Q: The target is a DUF1772-domain-containing protein from Botryosphaeriales: MSPPVPAFLEPVPVSIRLAQAVGITASAFMCGQSAAASFLLTPSLLEAPAPLLARQWLKARNIYMKINLPSVAGSVALFGWLASRELPDSMPRQLYTAAALLYFAKIPYSFLFLHPTDMALQAKAASFATTSTVDTAAEVGLAKEETTHALADKWATINLGRAILGFTGAACAVWATLGRVDVIRYRL

The starting binder is a nanobody, numbered sequentially: QVQLQESGGGLVQAGGSLRLSCTTSGFTYGILAMSWFRQAPGEEREFVGAITRRDDTTYYADSVKGRFTISRDNAKNTFYLQMNSLKTEDTAVYYCAATKVPPFSNRLSQYWGQGTQVTVSS

A model of the two together, with the target as the first chain:
């Protein structure tokens, strides 16, 4: 037989719940979109001759940057704010902080691992600016690793790692949100 | 699971002071509050006081308010019950308790120590 506990849980404010629901949903959606560049878009682009592949990759890359950079900034800010509302040694604070750091880590990951391939593909797009988009022989004789197809495949592989950083961050945020954020009170 | 060990109980004269300690170990994830209860012979367990983990807010039963103080030392994973101006009616077995909410649940769970005897003589 347990004695009565004079404690109860105070519900989480609606504003916090909305930030959790909207922010995590938006962040996870953007990670899915980013991953799709690797497993959906790039394999489709690889069917094209190198001049068309390079042009389409560049257009997709520019769209990607316009929407993903603000998404990273917004997610870092959101998860940092959610972390700041948790007690310093709590598990939810650690998880929201990890989510913010994982989203931020996409930036140095991009500079360290994607930048060389990104630059090489941009150079390919420039070199093919006046080349026929259906020229299937544009890169005949090049080493395999120097072709536009090999560079695009490499980009997709490395970009999937970037997407995994974001997805792991979103998973941390979900776990923190599903954990306890309620306030315990005593009615005496 | 979380394990609680009380210490510091004993015999003290009325008007005296005693400090109880509760050390937590094991799986401490999800603890929302630590509390003290007491049970006199032939009576039900009675709430004495609690401290919340979130902001160290303390709560006290009316019978001990102003005489007992609860504090926490996170570095030692230890909770304290400082009992001052003790009365013979404070004689009881004192229990430390941890209140948890398991993941994916709205139910409060209590985890108990073994208890320590406090006897106040006149």
């Amino acid at each position: 037989m347990s004695p009565p506990v004079p404690a109860f849980l105070e519900p989480v404010p609606v504003s916090i719940r909305l930030a959790q629901a909207v922010g995590i949903t938006a962040s996870a959606f953007m990670c899915g979109q980013s991953a799709a560049a690797s497993f959906l878009l790039t394999p489709s682009l690889l069917e094209a001759p190198a001049p068309l592949l390079a042009r389409q990759w560049l257009k997709a890359r520019n769209i990607y940057m316009k929407i993903n950079l603000p998404s990273v900034a917004g997610s870092v800010a959101l998860f940092g704010w959610l972390a700041s509302r948790e007690l310093p040694d709590s598990m939810p604070r650690q998880l929201y902080t990890a989510a913010a750091l994982l989203y931020f880590a996409k930036i140095p990951y991009s500079f360290l691992f994607l930048h060389p391939t990104d630059m090489a593909l941009q150079a390919k797009a420039a070199s093919f600016a006046t080349t026929s988009t259906v020229d299937t022989a544009a890169e005949v004789g090049l080493a395999k690793e120097e072709t536009t197809h090999a560079l695009a495949d490499k980009w997709a592989t490395i970009n999937l790692g970037r997407a995994i950083l974001g997805f792991t961050g979103a998973a941390c945020a979900v776990w923190a949100t599903l954990g306890r954020v309620d306030v315990i009170r005593y009615r005496l | 699971q979380v394990q609680l060990q009380e210490s510091g109980g004993g015999l003290v004269q009325a008007g005296g002071s005693l400090r109880l300690s509760c050390t937590t170990s094991g799986f401490t994830y999800g603890i929302l509050a630590m509390s003290w209860f007491r049970q006199a012979p032939g009576e039900e367990r009675e709430f004495v006081g609690a401290i919340t983990r979130r902001d160290d807010t303390t709560y006290y039963a009316d019978s001990v308010k102003g005489r007992f103080t609860i504090s926490r030392d996170n570095a030692k994973n230890t909770f304290y019950l400082q009992m001052n101006s003790l009365k013979t009616e404070d004689t009881a077995v004192y229990y430390c308790a941890a209140t948890k909410v398991p993941p994916f649940s709205n139910r409060l769970s209590q985890y108990w120590g073994q208890g320590t005897q406090v006897t106040v003589s006149s």

A: The structures and effects discussed here are a model's predictions, plausible but not measured.

Q: Binder Tyr59 rests on target Tyr186 and Leu188, and binder Ser105 makes a backbone hydrogen bond to target Arg180. Is Tyr59Trp with Ser105Thr harmful or helpful?

A: Harmful, the model suggests, so the starting design remains the baseline. No reliable pose emerges; the larger ring or branched threonine may fit poorly.

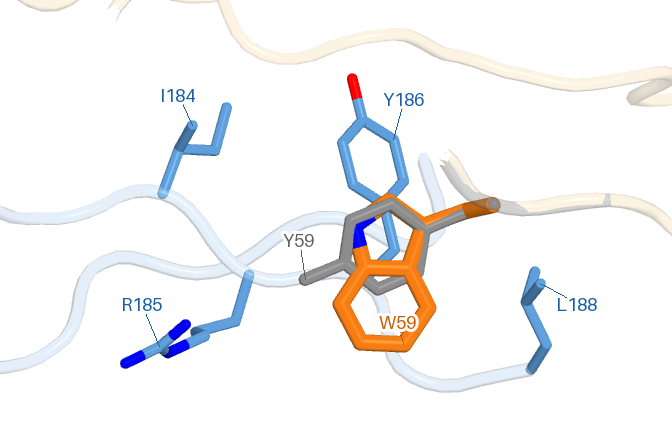
Tyr59Trp overlaid on the baseline pose, with the old side chain gray, the new orange, and target residues, including Tyr186 and Leu188, blue. Throughout, dashed lines are the polar contacts of just the one model drawn; the text goes by what most predictions agree on, which may be fewer bonds.

Q: Binder Thr99 touches target Ile184, Asn106 hydrogen-bonds to target Arg180, and Gln110 meets target Val5. Can you tell me whether Thr99Ile, Asn106Lys and Gln110Asp damage the interface?

A: No, predicted binding holds, and the baseline stays. Ile99 additionally reaches target Val5 and Tyr186, but Lys106 only grazes target Leu9, Asp110 has no steady partner, and binder Arg53 loses its salt bridge. Extra packing may offset the lost polar bonds.

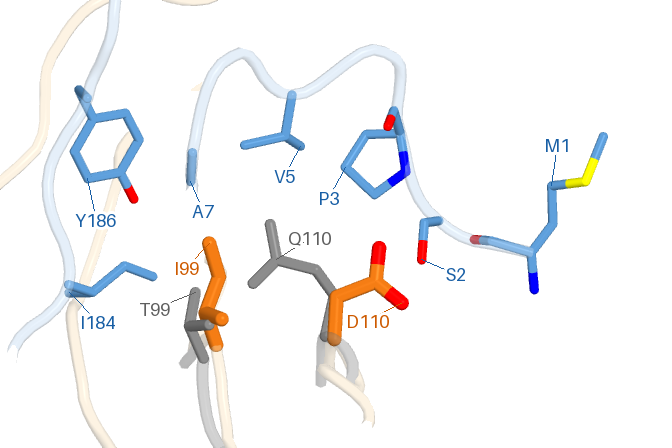
Thr99Ile and Gln110Asp with target Val5, Ile184 and Tyr186.

Q: Binder Ala50 touches target Tyr186, Arg53 pairs with target Asp89, and Val101 meets target Leu9. Is the Ala50Tyr, Arg53Val, Val101Gln variant an improvement?

A: No, a large predicted regression, without a dependable pose. Valine cannot form a salt bridge, and tyrosine may overfill alanine's space.

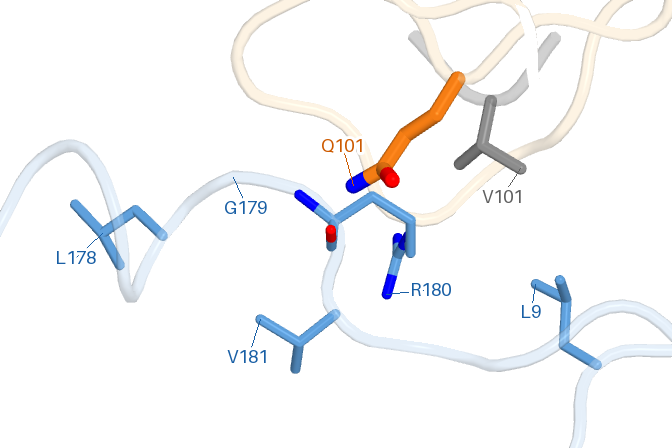
Val101Gln overlaid on the baseline pose, with target Leu9 and Val181.

Q: Binder Ala33 lies against target Ile184 and Tyr186, while Asn106 bonds to target Arg180. Do Ala33Thr and Asn106Lys push affinity up or down?

A: Down in the prediction, with placement uncertain. Lys106 appears in the earlier neutral variant, so suspicion leans toward threonine crowding the target strand.

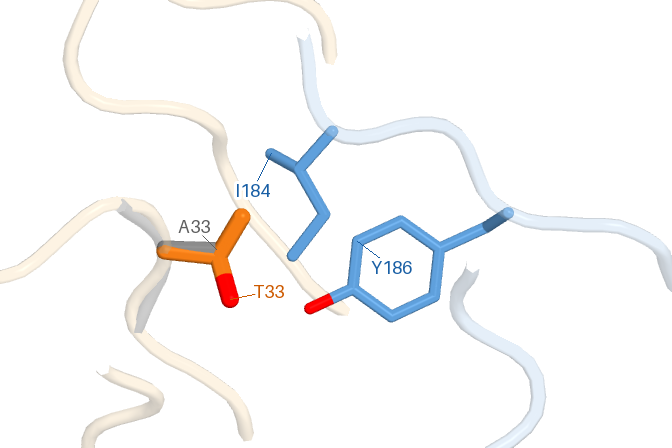
Ala33Thr overlaid on the baseline pose, with target Ile184 and Tyr186.

Q: Arg53Glu and Ser105Asn replace the partners of target Asp89 and Arg180. Harmful or helpful?

A: Very harmful, by prediction. The binder finds no clear pose, but glutamate would plausibly repel the aspartate that arginine attracts.

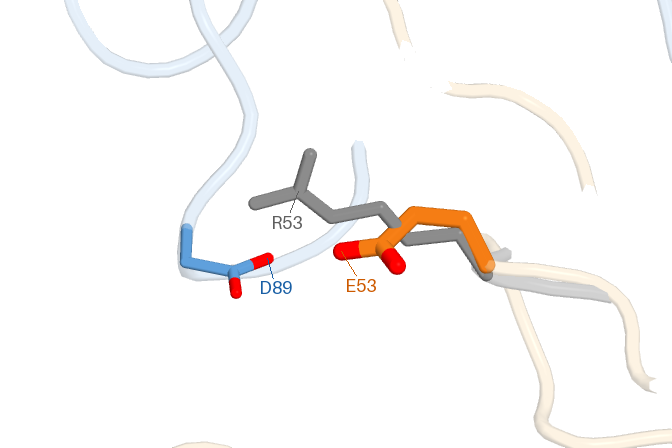
Arg53Glu overlaid on the baseline pose, with target Asp89.

Q: Binder Phe104 leans on target Trp175 and Leu178, Ala33 on target Ile184 and Tyr186, and Arg53 pairs with target Asp89. Do Ala33Pro, Arg53Pro and Phe104Leu damage the interface?

A: Yes, binding is expected to suffer, and the pose is unresolved. Prolines restrict the backbone and may distort CDR1 and CDR2, while a charge and an aromatic ring also disappear.

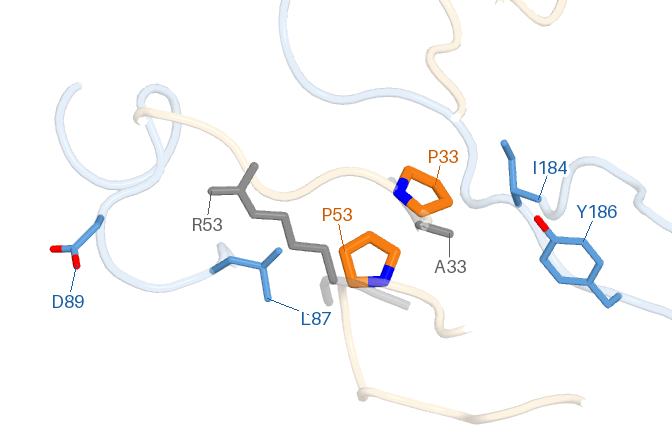
Ala33Pro and Arg53Pro with target Asp89, Ile184 and Tyr186.

Q: Binder Thr52 skims target Ile184 and Tyr186, and Thr99 touches that same isoleucine. Does Thr52Tyr with Thr99Tyr improve binding?

A: No, modelled binding regresses sharply, with no trustworthy pose. Two bulky rings may not fit against this strand.

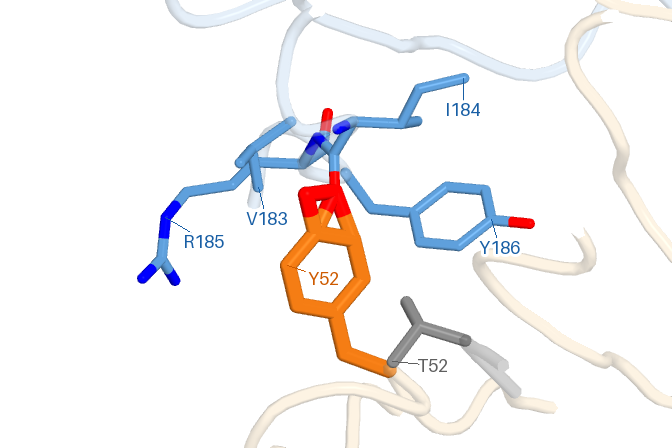
Thr52Tyr with target Val183 through Tyr186.

Q: Binder Leu32 contacts target Ile184, which Thr52 skims. Binder Arg54 bonds to target Arg85's backbone and lies along target Leu87 and Val183. Which way do Leu32Phe, Thr52Gln and Arg54Ala push affinity?

A: Down, as computed. The new contacts are uncertain, but alanine lacks arginine's reach and side-chain hydrogen bonding, which may contribute.

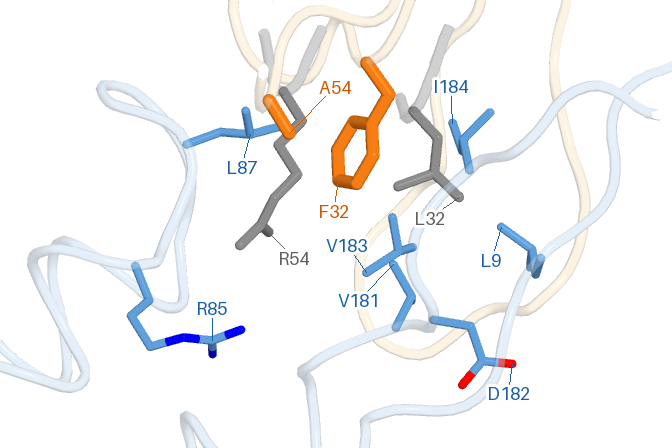
Leu32Phe and Arg54Ala with target Arg85, Leu87 and Ile184.

Q: Binder Tyr29 touches target Met91, Gly30 has no stable contact, and Phe104 meets target Trp175 and Leu178. Are Tyr29Ser, Gly30Asp and Phe104Tyr harmful or helpful?

A: Helpful, the model suggests, and all three enter the baseline. Tyr104 keeps the ring's contacts, adds target Met91 and Gly179, and hydrogen-bonds to Trp175, including its backbone. Ser29 meets target Asp89, while Asp30 stays free. The added hydroxyl may anchor CDR3 against the target helix, though its contribution is not isolated.

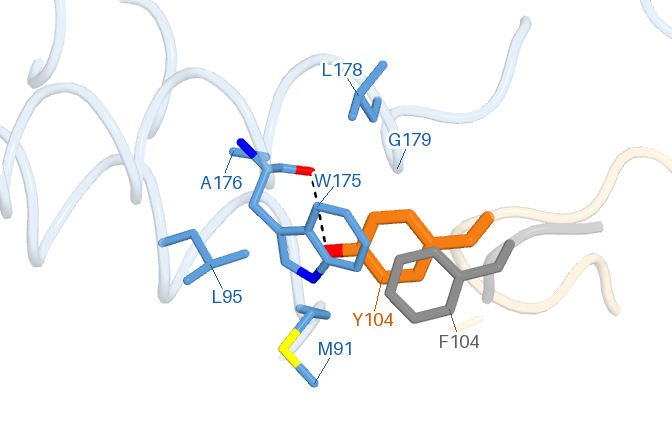
Phe104Tyr, the old binder overlaid on the new pose, with target Met91, Trp175 and Leu178.

Q: Binder Ser29 and Tyr104 hold those contacts, and Tyr59 touches target Arg185, Tyr186 and Leu188. Would Ser29Glu, Tyr59Phe and Tyr104Val damage the interface?

A: Yes, predicted binding suffers badly, leaving no convincing pose. Valine gives up both ring and hydroxyl, and glutamate may repel target Asp89.

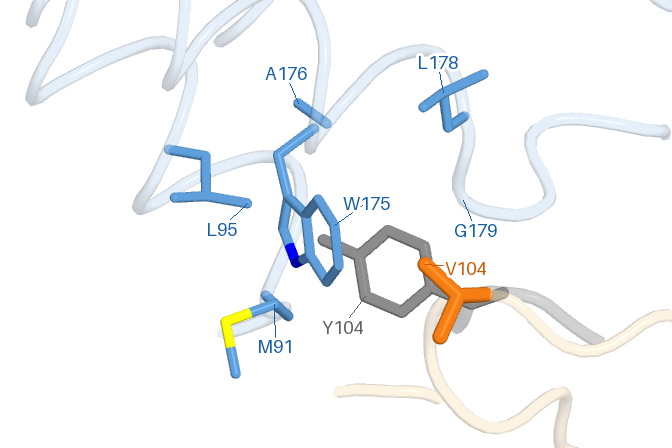
Tyr104Val with target Met91, Trp175 and Leu178.

Q: Binder Leu32 touches target Val181 and Ile184, and Thr99 also meets the latter. Does Leu32Gln with Thr99Ile represent an improvement?

A: Yes, a predicted improvement, and both are carried forward. Each new side chain contacts target Ile184. Binder Arg54 gains target Arg180 and Pro103 gains target Gly179, while Val101 leaves target Leu9. The local contacts hardly explain the gain; perhaps the loops settle better.

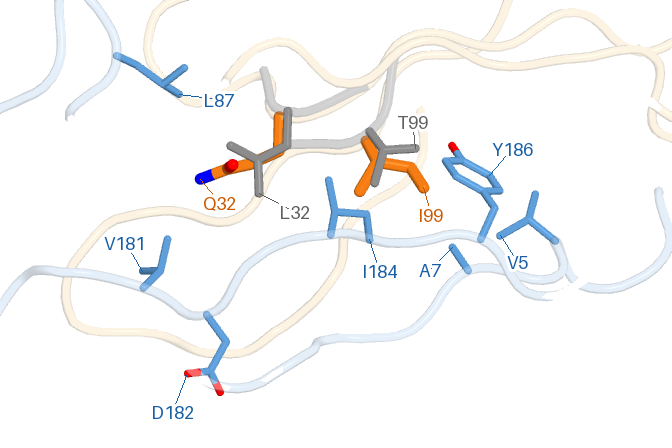
Leu32Gln and Thr99Ile with target Val181, Asp182 and Ile184.

Q: Binder Gln32 sits on target Ile184, and Pro103 on target Pro92 and Gly179. In your opinion, do Gln32Leu and Pro103Asn move affinity up or down?

A: Down, in the model. Leu32 regains target Val181, but Asn103 trades proline's partners for target Met91. Losing proline's rigidity or glutamine's polarity could be responsible.

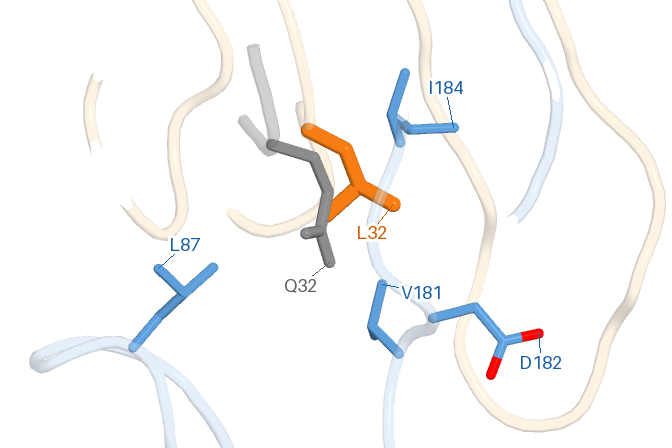
Gln32Leu with target Val181 and Ile184.

Q: Binder Thr52 now brushes target Ile184 and Arg185, Asn106 hydrogen-bonds to target Asp182, and Gln110 touches target Val5. Are Thr52Asp, Asn106Lys and Gln110Asp harmful or helpful?

A: Very harmful, according to the prediction. Asp52 forms a salt bridge with target Arg185, but binder Asp55 loses its own. Lys106 drops the hydrogen bond, and Asp110 disengages. The bridge seems merely to change hands, leaving those losses uncompensated.

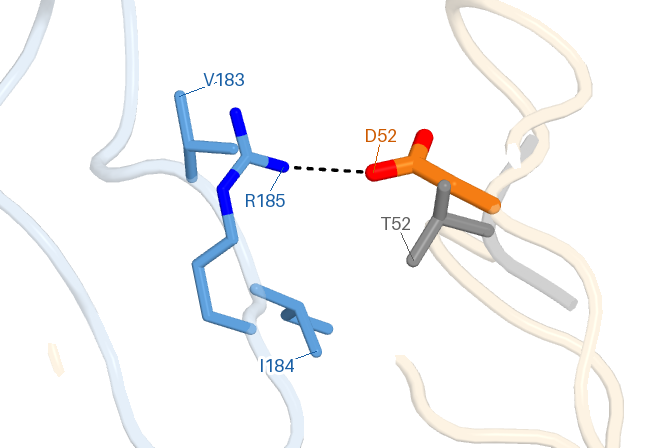
Thr52Asp with target Ile184 and Arg185.

Q: Binder Thr52 and Thr57 both graze target Arg185. Can you say whether Thr52Asp with Thr57Ile damages the interface?

A: Yes, binding is expected to weaken. Asp52 makes no salt bridge here, Ile57 finds no lasting contact, and binder Arg54 loses its bond to target Arg85. An unpaired charge at the interface may be costly.

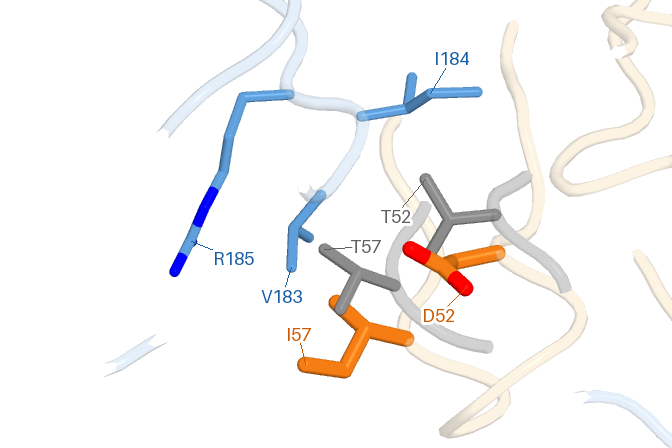
Thr52Asp and Thr57Ile with target Val183 through Arg185.

Q: Gln32Ile and Asn106Ile replace the amides that touch target Ile184 and bond to target Asp182. Is this variant an improvement?

A: No, a computed regression. Ile32 adds target Val181, but Ile106 only brushes target Leu9. Hydrocarbon cannot replace an amide's hydrogen bond, which may outweigh the added packing.

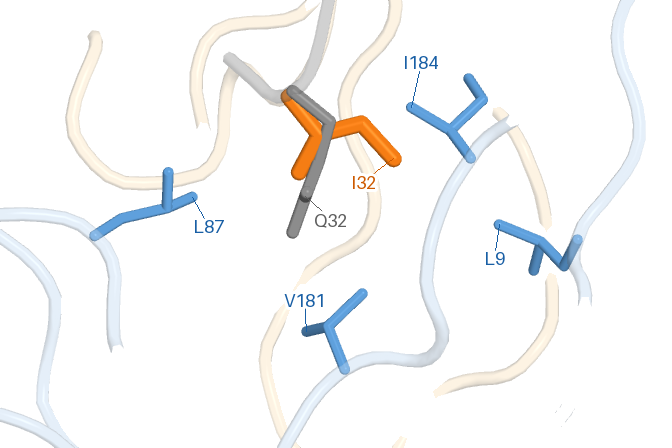
Gln32Ile with target Val181 and Ile184.

Q: Binder Ala33 contacts target Ile184 and Tyr186, and Tyr59 covers target Arg185 and Tyr186. Do Ala33Thr and Tyr59Leu send affinity up or down?

A: Far down, the model says, although binder Thr33 and Ser35 gain hydrogen bonds to target Tyr186. Leu59 exchanges target Arg185 for Leu188, and binder Arg53 loses its salt bridge. The new bonds perhaps cannot make up for a snug alanine and a flat ring.

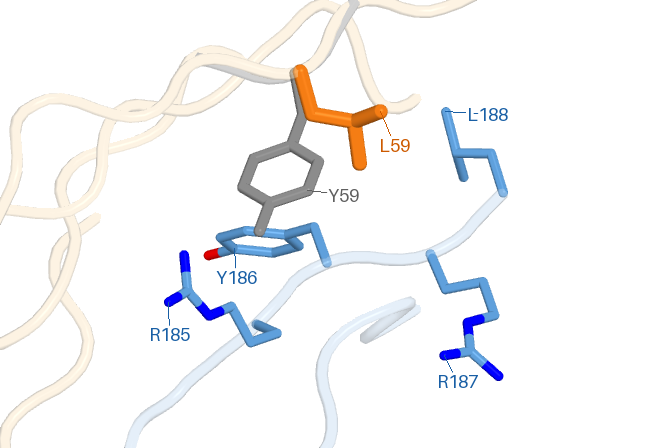
Tyr59Leu with target Arg185, Tyr186 and Leu188.

Q: Binder Leu108 nestles against target Leu9 and Ile184, and Gln110 against target Val5. Do Leu108Arg and Gln110Asp damage the interface?

A: No, they are predicted to benefit binding, and both join the baseline. Arg108 hydrogen-bonds to target Ala7's backbone, and binder Gln32 gains bonds to the backbone of target Asp182 and Ile184. Asp110 has no steady contact, and binder Arg53 loses its salt bridge. The new backbone bonds may outweigh these losses.

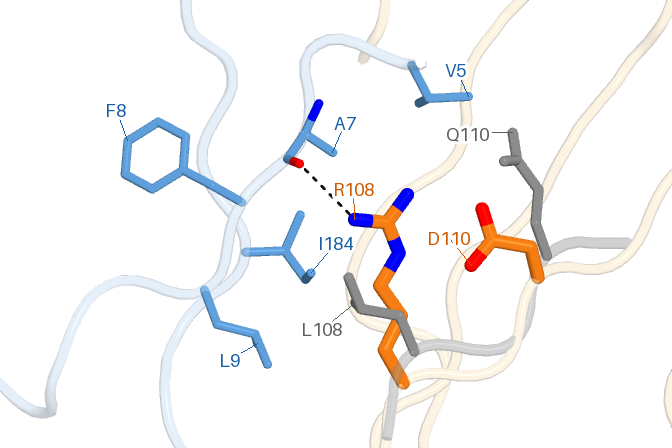
Leu108Arg and Gln110Asp with target Val5, Ala7 and Leu9.

Q: Which design comes out best overall?

A: The one carrying Tyr29Ser, Gly30Asp, Leu32Gln, Thr99Ile, Phe104Tyr, Leu108Arg and Gln110Asp: QVQLQESGGGLVQAGGSLRLSCTTSGFTSDIQAMSWFRQAPGEEREFVGAITRRDDTTYYADSVKGRFTISRDNAKNTFYLQMNSLKTEDTAVYYCAAIKVPPYSNRRSDYWGQGTQVTVSS

It is predicted to be far better than the start, with moderate confidence in its interface.

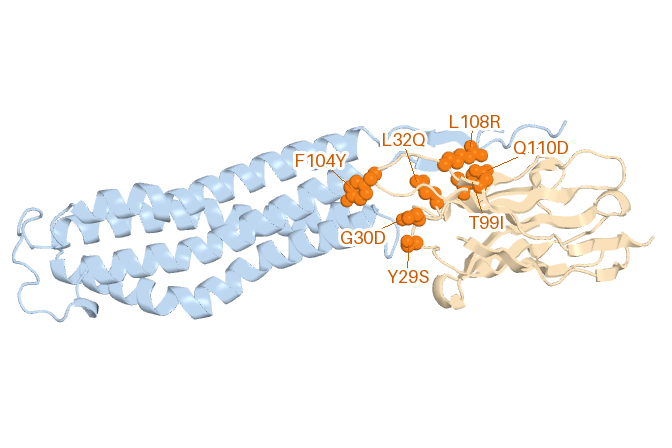
The final complex, target pale blue and binder pale orange, with mutated side chains as orange spheres.

Q: What does this target want from a binder?

A: The predictions favor close packing around target Ile184 and Tyr186, using the binder's small Ala33 and Ala50, aromatic Phe47 and Tyr59, and hydrophobic Ile99. They also favor side chains that hydrogen-bond to the target's backbone: amides at binder positions 32 and 106, arginines at 54 and 108, and tyrosine at 104, against target Trp175. Binder Asp55 supplies the counter-charge for target Arg185.

They disfavor variants with extra bulk at binder positions 33, 50 or 52, acids at 52 or 53, a return to hydrophobic residues at 32, or no ring at 104. Every variant combines mutations, so these preferences for individual positions remain inferences.